User: A loop phenylalanine, with a second right beside it, marks this site on L-2-amino-thiazoline-4-carboxylic acid hydrolase from Archangiaceae. What suits it in a 64-residue minibinder?

Target: MPTPAPPLAQIEVSGKALMALLSAMKIVQDKAVKLLAGHGIAPVERDAWYPLGAVLASMRTILVQIGPNTMKAVGRHVPDHVPFPFPVDSIEAALRAIDAAYKASHRGTGDIGGYAYTSQGNRTGRLVCDNPYPCQMDEGVIETMTERFRPKDSFFVHLIHEPQQCRERGGPHCAYIIRW

Starting binder: QRRKKLTPEQKAEIERQFRRGLAHYKKNYRELEADSSGGEAAAEARSYKRDLRAFKRRYRRRLQ

Modelled complex:
């Protein structure tokens, strides 16, 4: 069965995204650097570019050998390191901006998917996440972006992964309901 | 700080959201402590514990 490998082999990821991984693993940074080097990623520099396949393999190693909540922590750190191409001043603007920031963090030829946000009204929205990264990283990104831009009259942002819409359960993408 | 009085319906909705948020933070805290990374997972778990305290403070303020 074909993997998405041929288009992904020609795609590179910004070192800014790898800075998020190092920040999430700051206390055990030597371990993180060694893990990345084991996949051919050395040195890690913010302004460099790295093969997507090596980055994905590194993230799969973290997911399998350390755990899914550490991968979510990587996602929580992504917005600190990956710039948005335009100002963001609301929770829905933040959710719409994820796609643009994602695409700006990649270069090369091939389809890397994306994120599609749809407002459902009544402080509810849906984000479809179609990409080759672990779902847990998406969850961390969404959690951080929504908390940063949570309106003052919103008490809590509830993030619900639709159980039937999950790349890790055989679906073509993940989907999240966000209620604030 | 003084806030306008909440209706019974508004209070009930805030309490429902509080129960959901409380379950969310406690679940994430326990799951993160269970990850095999040790120190790094523990540091992130402490961050969630601080977030849980801030969340509880927001709840109390919302009901004033």
């Amino acid at each position: 069965m074909p993997t998405p490998a041929p288009p992904l082999a020609q795609i590179e990821v910004s070192g800014k995204a790898l800075m998020a991984l190092l920040s999430a693993m700051k206390i055990v940074q030597d371990k993180a650097v060694k893990l990345l080097a084991g996949h051919g990623i050395a040195p890690v520099e913010r302004d460099a570019w790295y093969p997507l396949g090596a980055v994905l393999a590194s993230m799969r190693t973290i997911l399998v050998q350390i755990g899914p909540n550490t991968m979510k922590a990587v996602g929580r750190h992504v917005p600190d390191h990956v710039p948005f191409p335009f100002p963001v001043d609301s929770i829905e603007a933040a959710l719409r901006a994820i796609d643009a920031a994602y695409k700006a963090s990649h270069r090369g030829t091939g389809d890397i998917g994306g994120y599609a946000y749809t407002s459902q009204g009544n402080r509810t929205g849906r984000l479809v996440c179609d990409n080759p990264y672990p779902c847990q990283m998406d969850e961390g990104v969404i959690e951080t972006m929504t908390e940063r831009f949570r309106p003052k009259d919103s008490f809590f942002v509830h993030l619900i992964h639709e159980p039937q819409q999950c790349r890790e359960r055989g679906g073509p993408h993940c989907a999240y309901i966000i209620r604030w | 700080q003084r806030r306008k009085k909440l209706t019974p319906e508004q209070k009930a909705e805030i309490e429902r959201q509080f129960r959901r948020g409380l379950a969310h933070y406690k679940k994430n805290y326990r799951e993160l402590e269970a990850d095999s990374s040790g120190g790094e997972a523990a540091a992130e778990a402490r961050s969630y514990k601080r977030d849980l305290r801030a969340f509880k403070r927001r709840y109390r303020r919302r009901l004033q």

Model: Every structure and outcome here is computed, and none is measured experimentally. The starting binder, our first baseline, has no reliable placement on the target.

User: Round one changes the binder's Q to E at position 17, L to F at position 32 and A to E at position 43. What happens?

Model: Predicted affinity rises sharply, making this the baseline. On binder helix 1, E17 rests against target F155, and the F32 ring against target N69 and K72. On helix 2, E43 forms a salt bridge with target K26. Added charge and aromatic surface may both help, but their shares cannot be separated.

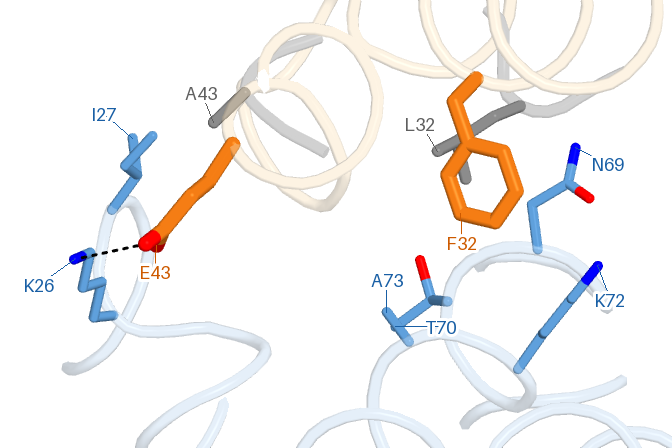
L to F at position 32 and A to E at position 43 near target K26, N69 and K72, with old side chains gray, new ones orange and target residues blue. Here and below, any dashes link polar atoms that lie close in one sampled model; only those that persist from model to model count as bonds in the text.

User: What about F to L at position 55?

Model: The predicted effect is positive, and the change stays. This helix 2 phenylalanine touches target F155 and F156, whereas leucine meets only F155. Binder H24 also gains a hydrogen bond to target E143, so the smaller side chain may let the helices settle better.

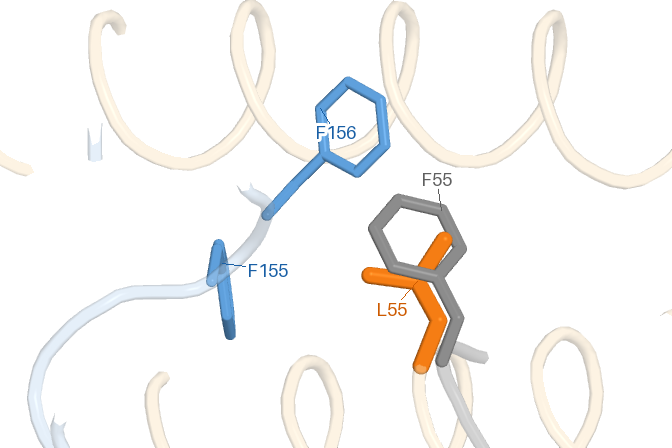
F to L at position 55, beside target F155 and F156.

User: And R to A at position 20 with A to H at position 41?

Model: The calculation favors the pair, which joins the baseline. On helix 1, arginine lies against target F156, while alanine only grazes F156 and H158. In the binder's loop, H41 reaches target N69 and hydrogen-bonds to T70, where alanine has no lasting contact. Binder E17 gains packing and a hydrogen bond with target H158. Together, these gains seem to outweigh binder E44's lost salt bridge to target R76.

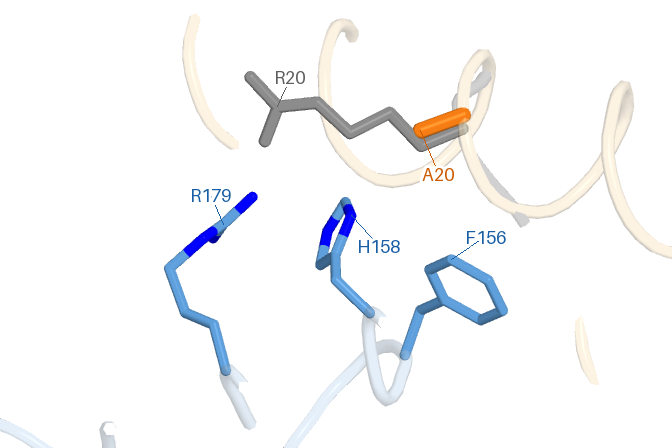
R to A at position 20, with target F156, H158 and R179.

User: How about I to L at position 14, H to Y at position 24 and R to W at position 62?

Model: Predicted affinity falls steeply. On helix 1, position 14 loses its faint touch on target F155, and position 24 loses target E143 and F156. Helix 2's position 62 still meets F155. The binder shifts, and its Y25 loses a hydrogen bond to target E147. Tyrosine may be too long to replace histidine, though that change is not isolated.

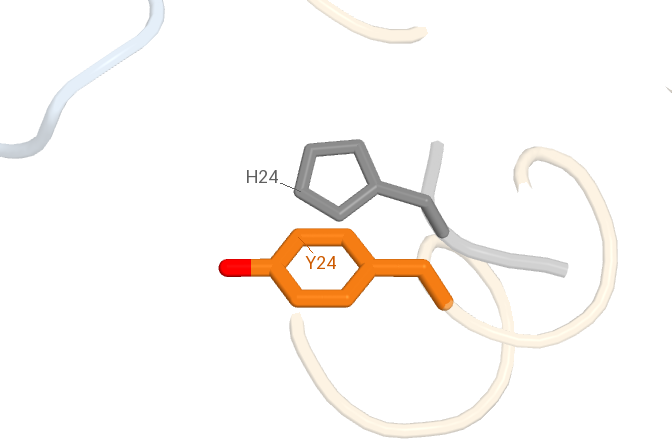
H to Y at position 24, with the old binder overlaid on the new pose.

User: What follows from E to I at position 31, E to K at position 44 and L to N at position 55?

Model: The predicted effect is strongly negative, leaving no dependable placement. In the baseline, binder E31 brushes target N69, binder E44 touches target A73 and hydrogen-bonds to H77, and binder L55 meets target F155. A positive charge near target R76 or a polar amide against F155 could each hurt.

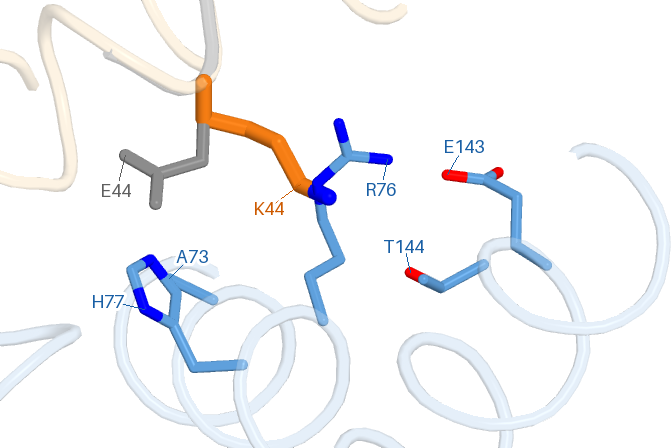
E to K at position 44, overlaid on the earlier pose near target A73, R76 and H77.

User: And just E to S at position 31?

Model: That is predicted to be very harmful. This helix 1 glutamate only skims target N69, yet with serine the binder has no clear position. The contacts do not explain it.

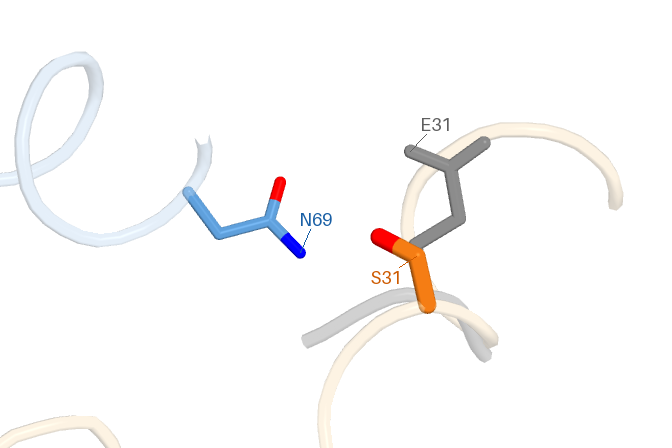
E to S at position 31, overlaid on the earlier pose beside target N69.

User: What about E to A at position 31, F to E at position 32 and Y to F at position 59?

Model: The calculation strongly disfavors them, and finds no trustworthy arrangement. A carboxylate replaces the ring lying on target N69 and K72, and helix 2 loses a hydroxyl beside target F155. Losing the ring may matter, but so may losing binder E31.

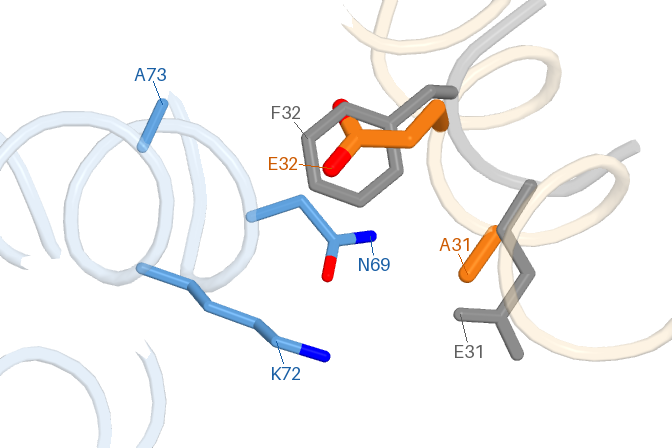
F to E at position 32 and E to A at position 31, near target N69, K72 and A73.

User: What does R to W at position 62 do alone?

Model: It is predicted to be harmless, with no clear gain, so the baseline keeps arginine. Both side chains lean on target F155, and tryptophan adds target D153. Either an arginine stem or an indole ring apparently serves, which points to the other changes in round four's decline.

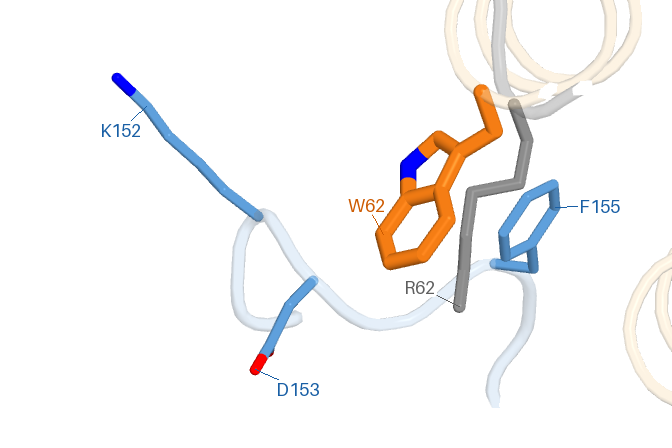
R to W at position 62, with target K152, D153 and F155.

User: And F to Y at position 18, E to S at position 31 and Y to L at position 48?

Model: Predicted affinity falls a long way, and the placement becomes uncertain. Helix 1's F18 touches target F155. Helix 2's Y48 hydrogen-bonds to target K72, R76 and E143, which leucine's side chain cannot do. However, the serine is damaging alone, so the cost of the others is unknown.

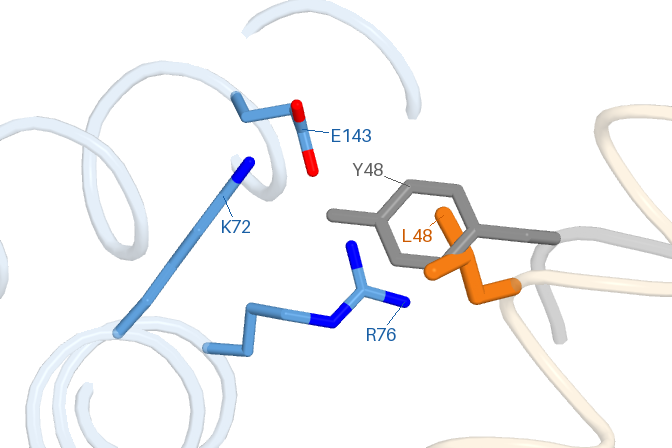
Y to L at position 48, overlaid on the earlier pose among target K72, R76 and E143.

User: Suppose E to L at position 40 accompanies R to W at position 62?

Model: The pair is heavily disfavored by the calculation. The binder's loop glutamate grazes target A24, I27 and V28, but leucine holds no contact. The binder sits differently, its W62 meeting target S154 and hydrogen-bonding to the F155 backbone. Since tryptophan alone is neutral, leucine is the likelier cause, despite those hydrophobic neighbors.

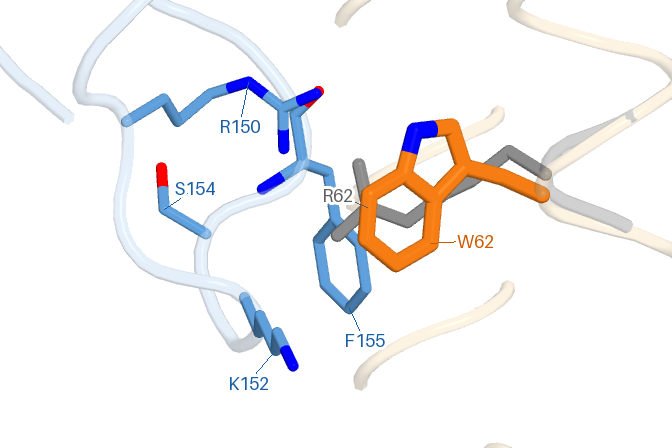
R to W at position 62 near target S154 and F155, with the old binder overlaid on the new pose.

User: How do I to T at position 14, F to H at position 18 and E to N at position 31 fare?

Model: Their predicted effect is very negative, with no convincing complex. Two hydrophobic side chains by target F155 turn polar, plausibly weakening that patch, though replacing binder E31 again clouds the cause.

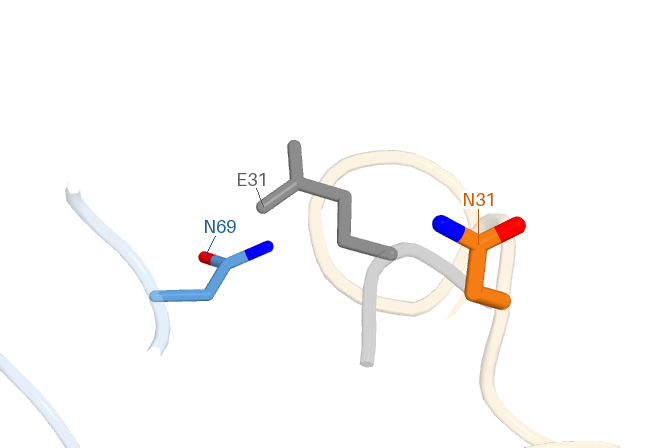
E to N at position 31, overlaid on the earlier pose beside target N69.

User: And F to L at position 18 with Y to F at position 59?

Model: Predicted affinity falls sharply. Both original rings press against target F155; leucine loses it and phenylalanine scarcely reaches it. Binder E17 also loses packing with target F155 and H158. Hydrophobicity alone seems insufficient without the shape to match.

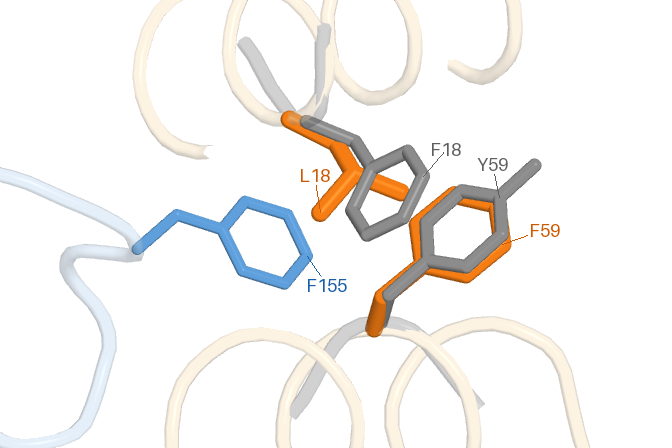
Y to F at position 59 and F to L at position 18, around target F155.

User: What about H to F at position 24 and H to F at position 41?

Model: They are predicted to be highly harmful, leaving the binder without a settled location. The histidines hydrogen-bond to target E143 and T70, respectively. Phenylalanine keeps a ring but lacks their nitrogens, a likely cost at one or both positions.

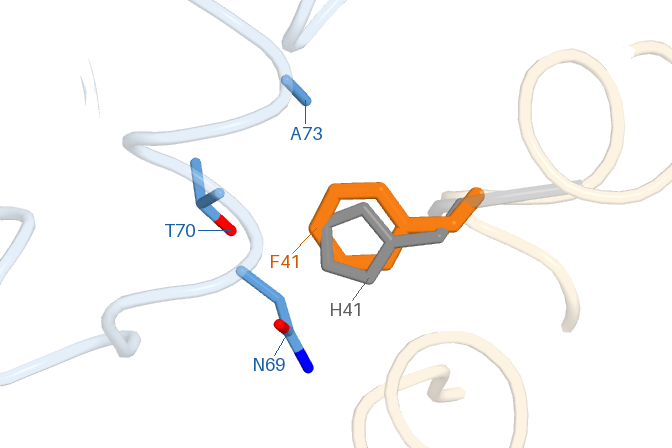
H to F at position 41, overlaid on the earlier pose near target N69, T70 and A73.

User: And S to E at position 37?

Model: The calculation strongly disfavors it. Neither side chain on this binder loop holds a target contact. Binder E31 gains a backbone hydrogen bond to target N69, but binder H24 and Y25 lose their bonds to target E143 and E147, and binder E17 loses packing with target H158. The effect appears indirect, perhaps through loop shape.

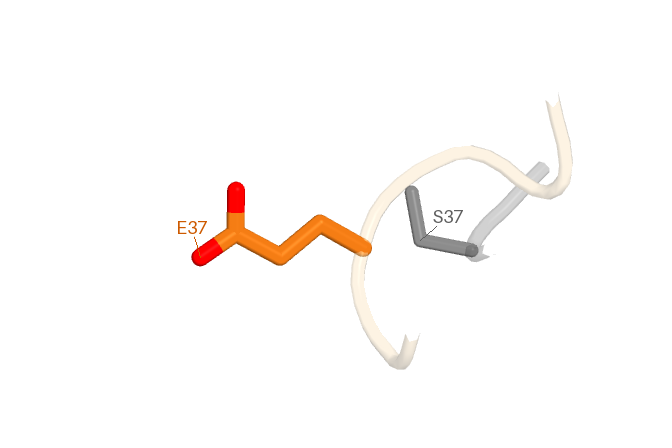
S to E at position 37 of the binder.

User: What of Y to L at position 25, G to I at position 38 and E to I at position 40?

Model: The predicted effect is large and negative, and no reliable arrangement emerges. Leucine cannot keep binder Y25's hydrogen bond to target E147, and removes a ring from target F156. Branched isoleucines may also strain a loop that only brushes the target around I27.

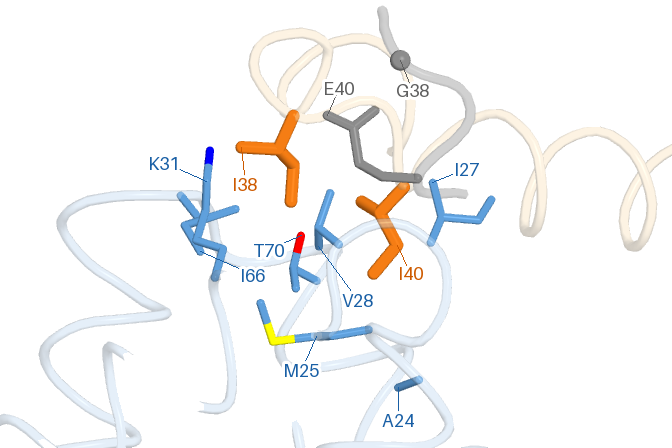
E to I at position 40 and G to I at position 38, near target A24, I27 and V28.

User: Which design is best overall, and what does this target want?

Model: The baseline from round three, carrying every change from the first three rounds, is predicted to bind far better than the start: QRRKKLTPEQKAEIEREFRAGLAHYKKNYREFEADSSGGEHAEEARSYKRDLRALKRRYRRRLQ

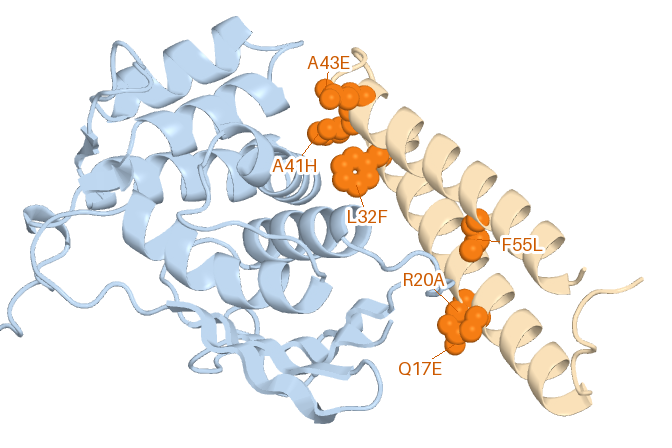
The final complex, with the target pale blue, the binder pale orange and side chains that differ from the start as orange spheres.

The predictions favor surrounding target F155 with the binder's aromatic F18 and Y59, compact L55, and long R58 and R62. Binder E17 joins them while pairing with target H158 and R179.

Along the target's helices, they favor rings that can hydrogen-bond: binder H24 and Y25 to target E143 and E147, binder H41 to target T70, and binder Y48 to target K72, R76 and E143. Binder F32 adds aromatic packing, and binder E44 bonds to target H77.

They disfavor combinations that strip those polar groups, disturb the rings around target F155 or make the binder's loop more hydrophobic. They also favor keeping binder E31, S37 and probably E40, even though these hardly meet the target.